# Mutating an antibody Fv against a NUDIX hydrolase

The target, a NUDIX hydrolase from Gammaproteobacteria: MKAIRAKSVCLFRNQGKVLLAECFDPAKNEKYLSPVGGGIEFGERSADAAVREVKEELNAEVHNLKLLDIDENLFFYNGRECHEIVFIYEADFKDESFYQKGMISGAESNGDQFEARWYEVERLTCSGVSVYPGGVLAVL

The starting Fv, numbered sequentially along each chain: VH: QVQLVQSGAEVKKPGASVKVSCKASGYTFTNNALHWVRQAPGQGLEWIGKIITQKDKTHFNQKFEDRATLTVDRSTSTVYMELSSLRSEDTAVYYCAKLTILPNHYWGQGTTVTVSS VL: DIQMTQSPSSLSASVGDRVTITCRTSGNIDNELAWYQQKPGKAPKLLIYNADSLADAVPSRFSGSGSGTDYTLTISSLQPEDFATYYCQHLTAYSVTFGGGTKVEIK

Folding the sequences together gives this model.
Amino acid sequence: MKAIRAKSVCLFRNQGKVLLAECFDPAKNEKYLSPVGGGIEFGERSADAAVREVKEELNAEVHNLKLLDIDENLFFYNGRECHEIVFIYEADFKDESFYQKGMISGAESNGDQFEARWYEVERLTCSGVSVYPGGVLAVL
Amino acid sequence: QVQLVQSGAEVKKPGASVKVSCKASGYTFTNNALHWVRQAPGQGLEWIGKIITQKDKTHFNQKFEDRATLTVDRSTSTVYMELSSLRSEDTAVYYCAKLTILPNHYWGQGTTVTVSS
Amino acid sequence: DIQMTQSPSSLSASVGDRVTITCRTSGNIDNELAWYQQKPGKAPKLLIYNADSLADAVPSRFSGSGSGTDYTLTISSLQPEDFATYYCQHLTAYSVTFGGGTKVEIK
């Protein structure tokens, strides 16, 4: 049965840079960039999901959350039509040391590790790199 | 699955122009930049410029800005590089490439351009 | 524009040797550096991106390191197929710069 899924992602900005995780698109066999985040659980507010996902994946506390945009994303994945509503938040790390790291290690709930890095926004908007969800570049 | 297929070798006289094509397949053409890089015999890699295919926006190495033109035909997913006022030092292999900050890099097979009198 | 200086311009080595190639930049590039391998008559092949991340299907004997303005490509145990020319590369929003190249030759 087809369902509409809701997700929250969280943007962190520092002096013209944005924190993005390196991800893999198996349909295109290519890497892309995405903010840290994940699915909103039943009964969970989108802002709380953003905080929870950042805590789970980066072991980081955040504050000053602000909703920037809501993006509607329709695509194919594994031969299935997918429909997502993505809440795009910005926030600040409480621990200032995150802003001093060139790379921040993260882990998904299944134990898979990923790397997040600070990228200059200007390089993202003028390059051929894919950033998901599409609305991220529009709010930067 | 991503492919960049370039037009064939060219022989030109000094003062002429050359136009090299690069046909892209296997990715979303309009959301990407395509680059042109050349390599003279026995020399290193030299960036000529790029075109952002959705907007026809171009950026060039200053060395080539007055002689190079990049255009796109979106209906055929093809980018063209034209170099005018050719000199013997323009003899090189010319590559089109998709270059990014991630490992999604793809190169065409190269087009040999020979400029001789 | 960032200028990139590779050293050495060439070197001779034997199979099994450890090879180190350096790339110095005119300004801090925050690890936004790639390494390429090129064999005669072929297009360049990506080895390393983000200064230290291995591209797909690249043997683990290749590694990248460095930060700021100083970057290094290391081949831990040179193999016959590694005799090639190596280039560092920096990509910005507006331009691409290649190092001058390092030719690795059989001794």

All structures and effects were computed from modelled complexes, with nothing measured in the laboratory.

## Heavy-chain I101→L and N104→L

With I101→L and N104→L in CDR-H3, predicted affinity fell. Originally, I101 lay against target Y119, R123 and V129, while N104 rested on target E30 and hydrogen-bonded to the backbone of target K31. Leucine branches differently from isoleucine and lacks asparagine's amide, so either mutation could have hurt. The variant could not be placed reliably, and the starting design was kept.

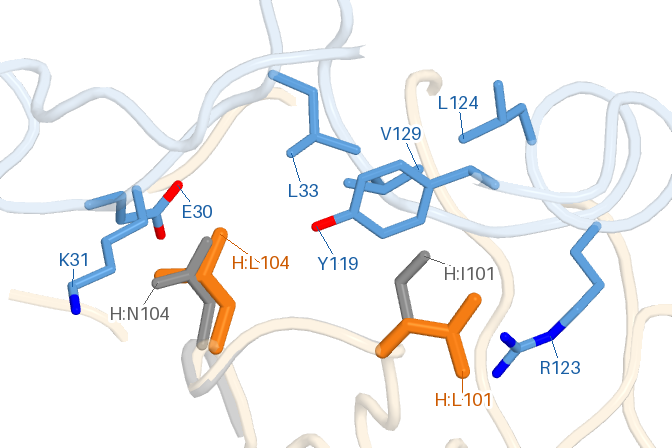
Heavy-chain I101→L and N104→L overlaid on the earlier pose near target K31, Y119 and R123, with old side chains gray, new ones orange and target residues blue. The close-ups each come from a single predicted structure, whose polar contacts are dashed; a bond that most other predictions lack is treated as absent in the text.

## Heavy-chain L102→I and N104→K

Predicted affinity fell sharply with L102→I and N104→K in CDR-H3. L102 had nestled among target E22, K31, Y32, L33 and V129, where a branch closer to the backbone might fit poorly. Lysine could in principle pair with target E30, but it replaced the short amide that bonded to the target's backbone. No dependable complex emerged to separate these effects.

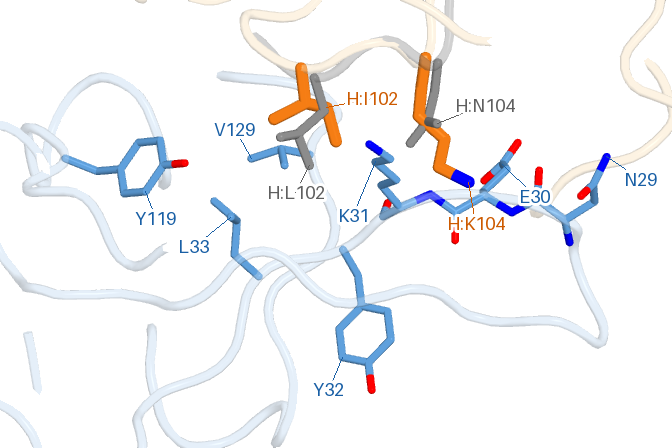
Heavy-chain L102→I and N104→K overlaid on the earlier pose near target E30, K31, Y32 and L33.

## Light-chain D30→N and Y94→F

D30→N in CDR-L1 and Y94→F in CDR-L3 brought a large fall in predicted affinity. D30 had formed a salt bridge with target K17, and Y94 had lain against target E122 and hydrogen-bonded to it. The mutations removed a charge and a hydroxyl while preserving shape. The lost salt bridge was a plausible cause, but the docking was too uncertain to tell.

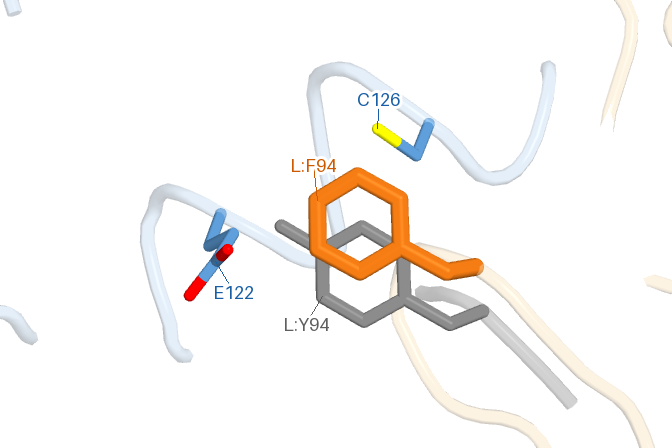
Light-chain Y94→F near target E122 and C126.

## Heavy-chain L102→T and Y106→R, light-chain S53→N

Combining L102→T and Y106→R in CDR-H3 with S53→N in CDR-L2 made predicted affinity fall steeply. Y106 had only grazed target E30, and S53 target E115 and R117. Suspicion therefore rested on position 102, where a small, polar threonine would fill less space than leucine, although no trustworthy model confirmed this.

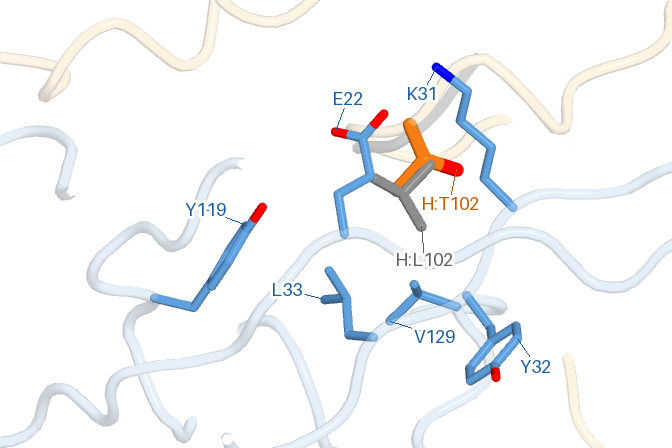
Heavy-chain L102→T overlaid on the earlier pose near target K31, Y32, L33 and V129.

## Heavy-chain T28→H and N104→D, light-chain S53→I

Predicted affinity fell a long way with T28→H in CDR-H1, N104→D in CDR-H3 and S53→I in CDR-L2. T28 had only brushed target K28, and S53 was similarly peripheral. Aspartate keeps the size of N104 but loses its side-chain hydrogen-bond donor and would put a negative charge beside target E30. This was a likely liability, though the variant's placement remained unresolved.

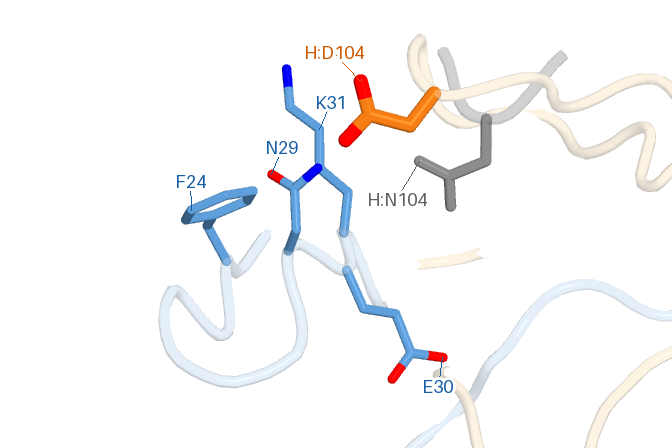
Heavy-chain N104→D near target E30 and K31.

## Heavy-chain D56→G and light-chain Y94→K

D56→G in CDR-H2 and Y94→K in CDR-L3 left predicted affinity essentially unchanged. Neither residue at position 56 made lasting contact with the target. K94 only skimmed target E122, giving up the tyrosine's packing and hydrogen bond, which thus appeared dispensable. The starting design remained the best design so far.

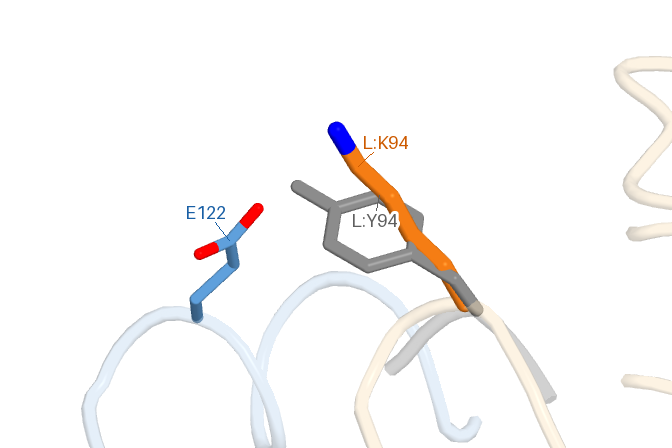
Light-chain Y94→K beside target E122.

## Heavy-chain T100→K, I101→Q and N104→I

When CDR-H3 received T100→K, I101→Q and N104→I, predicted affinity fell heavily. T100 had sat against target G128. The mutations put a long cation there, a polar amide where I101 had met target Y119, R123 and V129, and a hydrocarbon where N104 had bonded to the target's backbone. With no credible complex, the blame could not be divided.

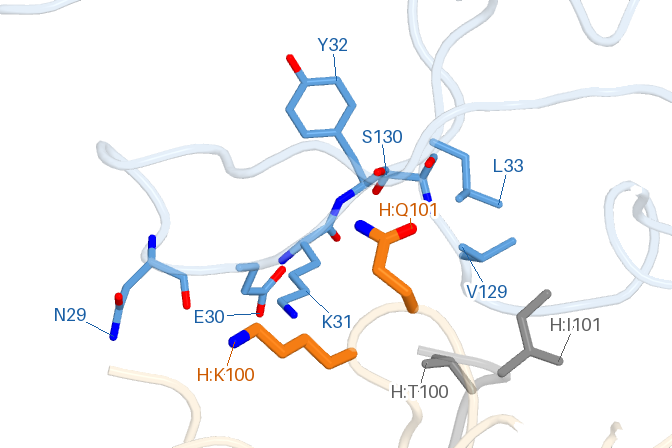
Heavy-chain T100→K and I101→Q overlaid on the earlier pose near target K31, L33 and V129.

## Heavy-chain N32→S and T100→E, light-chain E32→A

Predicted affinity rose with N32→S in CDR-H1, T100→E in CDR-H3 and E32→A in CDR-L1. Heavy-chain E100 rested on target V129 rather than neighboring G128, perhaps using its longer carbon stem, and S32 lost a faint contact with that glycine. Light-chain A32 gave up the packing and salt bridge with target R123, while light-chain D30 now lay near the like charge of target E120.

These contacts did not readily explain the gain, and no single mutation could be credited. All three were carried forward in the new best design so far.

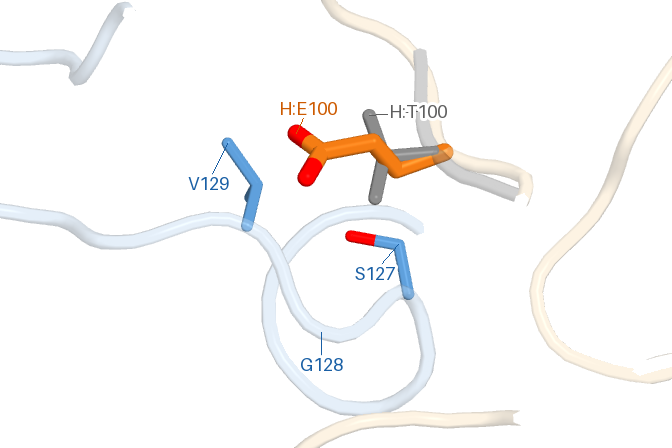
Heavy-chain T100→E near target S127, G128 and V129.

## Light-chain N50→L, D52→T and L91→N

N50→L and D52→T in CDR-L2, with L91→N in CDR-L3, caused predicted affinity to fall. L50 kept the contact with target R117 and added target Y119. However, neutral T52 lost the salt bridge to that arginine, and N91 lost a backbone hydrogen bond to target R123. Extra hydrophobic contact apparently did not repay the two polar losses.

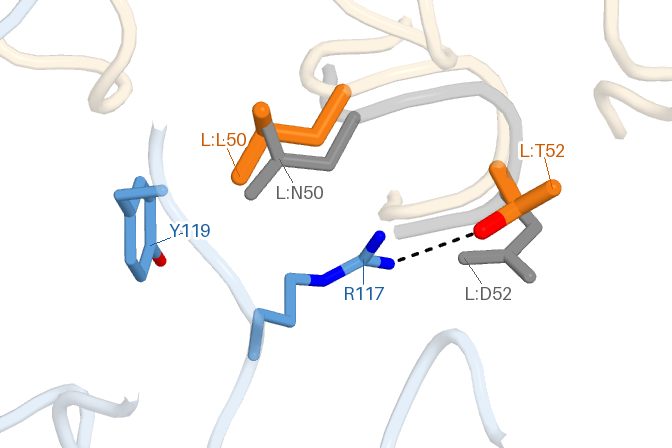
Light-chain N50→L and D52→T near target R117 and Y119.

## Heavy-chain K98→A and Y106→F

A steep fall in predicted affinity followed K98→A and Y106→F in CDR-H3. Alanine removed the salt bridge from K98 to target E30, and F106 lost the tyrosine's light touch on target N29 and E30. The Fv shifted, and heavy-chain N104 no longer packed against target E30 and K31. The lysine may have helped position the loop, though it was not tested alone.

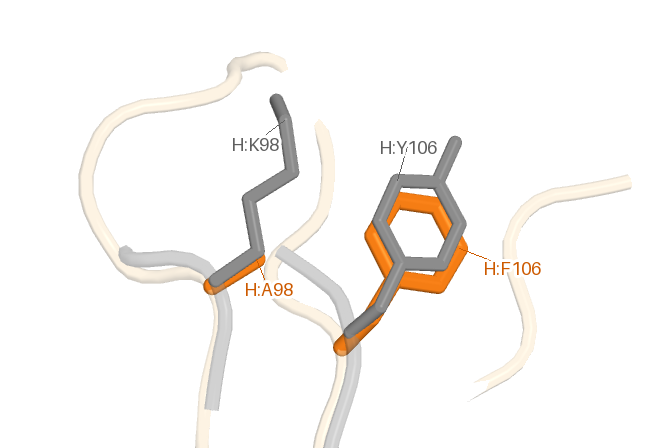
Heavy-chain K98→A and Y106→F, with the earlier binder overlaid on the new pose.

## Light-chain N50→Y, A93→L and Y94→L

Predicted affinity fell with N50→Y in CDR-L2 and A93→L and Y94→L in CDR-L3. Y50 still met target R117, and gained packing on target Y119 and a hydrogen bond to the backbone of target W118. But L93 retained only target C126, where alanine had also touched E122, and L94 left the target. Heavy-chain I101 also lost target R123. The bulkier residues at 50 and 93 may have disturbed the fit against the target's helix.

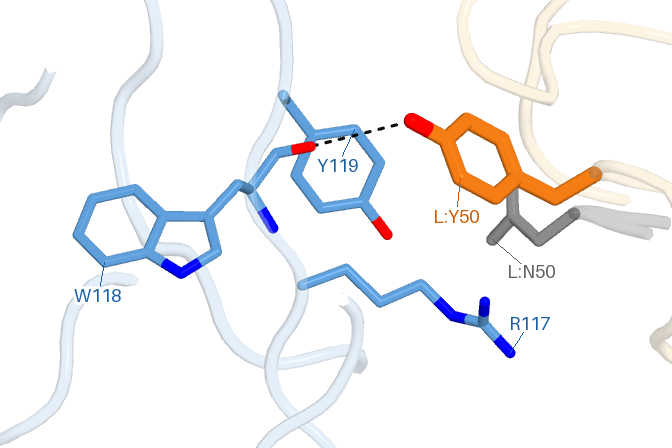
Light-chain N50→Y near target R117, W118 and Y119.

## Light-chain T92→S and Y94→R

With T92→S and Y94→R in CDR-L3, predicted affinity rose. S92 grazed target R123 as threonine had. R94 made no persistent contact, surrendering the tyrosine's hydrogen bond to target E122 and its packing on E122 and C126. Meanwhile, heavy-chain I101 gained target S127, and heavy-chain N104 lost packing on target K31.

A slight reseating of CDR-H3 or a longer-range attraction to target E122 might have helped, but the contacts did not settle it. Both mutations joined the best design so far.

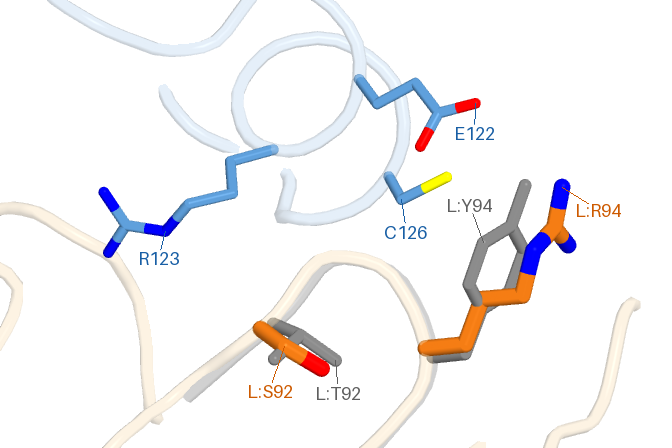
Light-chain T92→S and Y94→R near target E122, R123 and C126.

## Heavy-chain L99→E and light-chain L91→E

L99→E in CDR-H3 and L91→E in CDR-L3 produced a sharp fall in predicted affinity. L99 had lightly touched target S127, and L91 had bonded to target R123 through its backbone. Both leucines may have supported the loops from within, where charges would be costly, but the variant gave no reliable complex to inspect.

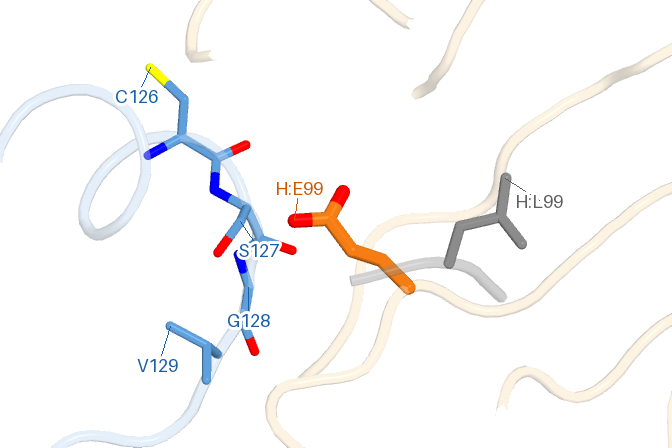
Heavy-chain L99→E overlaid on the earlier pose near target C126, S127 and G128.

## Heavy-chain P103→T and light-chain A93→L

Predicted affinity fell greatly with P103→T in CDR-H3 and A93→L in CDR-L3. P103 had rested on target K31, and its ring probably stiffened the loop between L102 and N104. Leucine again added bulk where A93 had fitted against target E122 and C126. Either could have mattered, and the docking was inconclusive.

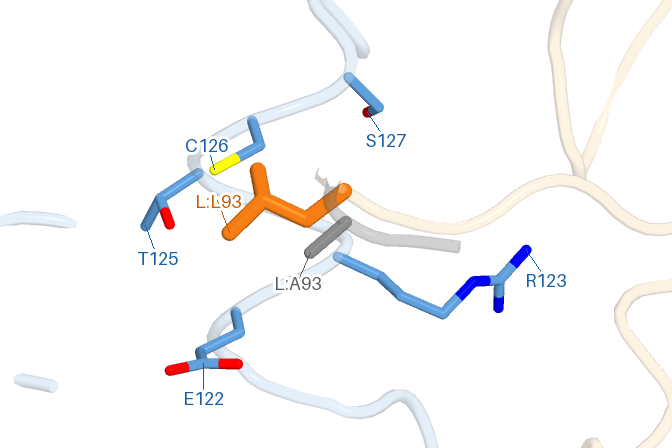
Light-chain A93→L overlaid on the earlier pose near target E122 and C126.

## Heavy-chain D56→G and L99→E

D56→G in CDR-H2 and L99→E in CDR-H3 led to a large fall in predicted affinity. Position 56 stayed clear of the target. E99 formed a salt bridge with target R123 and pressed against target S127, while heavy-chain N31 and A33 gained hydrogen bonds to target S130 and S127, respectively.

Yet heavy-chain N104 lost both target E30 and its bond to the K31 backbone, and light-chain Y49 lost packing on target E22. Since D56→G had seemed harmless earlier, the glutamate probably drew the Fv toward the target's helix at the expense of more valuable strand contacts.

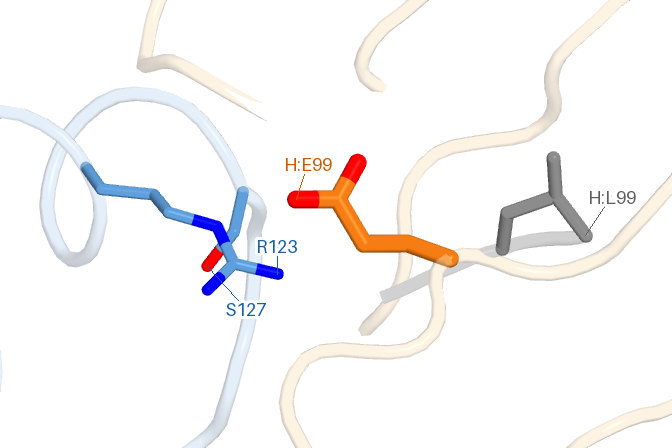
Heavy-chain L99→E near target R123 and S127.

## Heavy-chain D56→G and L99→E, light-chain L91→E

Predicted affinity fell steeply when D56→G in CDR-H2 accompanied L99→E in CDR-H3 and L91→E in CDR-L3. As with the two glutamates alone, no convincing complex formed. Removing a negative charge at position 56, away from the target, did not offset the apparent cost of replacing the leucines near target S127 and R123.

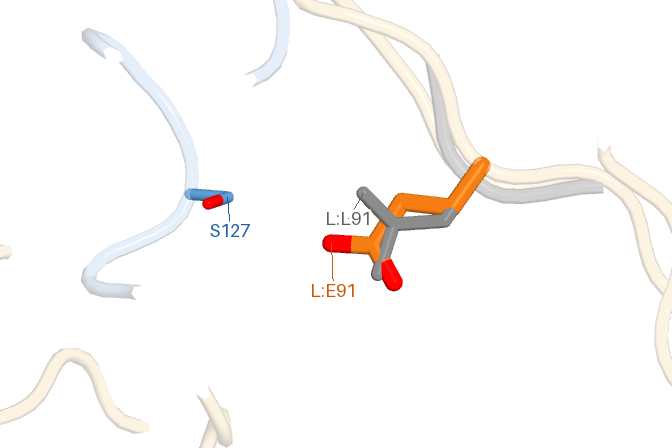
Light-chain L91→E overlaid on the earlier pose near target S127.

## The resulting design

The best design overall carried heavy-chain N32→S and T100→E with light-chain E32→A, T92→S and Y94→R. Its predicted affinity was far above that of the start, and its interface was modelled with moderate confidence.

Its sequence: VH: QVQLVQSGAEVKKPGASVKVSCKASGYTFTNSALHWVRQAPGQGLEWIGKIITQKDKTHFNQKFEDRATLTVDRSTSTVYMELSSLRSEDTAVYYCAKLEILPNHYWGQGTTVTVSS VL: DIQMTQSPSSLSASVGDRVTITCRTSGNIDNALAWYQQKPGKAPKLLIYNADSLADAVPSRFSGSGSGTDYTLTISSLQPEDFATYYCQHLSARSVTFGGGTKVEIK

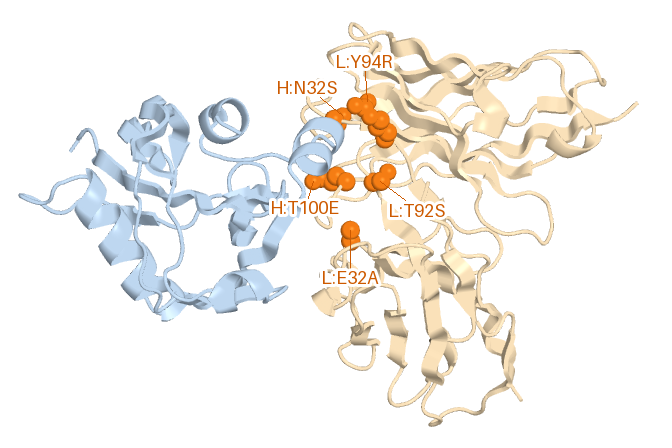
The whole complex, with the target pale blue, the Fv pale orange and side chains that differ from the start as orange spheres.

## What the predictions favor against this target

The predictions favored a hydrophobic CDR-H3 tip: heavy-chain I101 against target Y119, R123, L124 and S127, and L102 among target E22, K31, Y32, L33 and V129. Beside it, they favored rigid P103 and a neutral amide at 104, bonded to the target K31 backbone. Heavy-chain K98 and L99 were best retained, and glutamate at 100 was accommodated against target V129.

Around this core, the favored design paired acidic light-chain D30 and D52 with target K17 and R117. Hydrogen bonds joined light-chain Y49 to target E22 and K31, light-chain S53 to target R117, the light-chain L91 backbone to target R123, and heavy-chain K50 to the target C126 backbone. A small residue suited light-chain 93, while light-chain 94 tolerated a basic one.

The predictions disfavored variants that replaced heavy-chain residues 101–104, put glutamate at heavy-chain 99 or light-chain 91, or enlarged light-chain 50 or 93. Because mutations came in groups, these preferences were inferences, but added contacts repeatedly failed to compensate for disturbing the existing fit.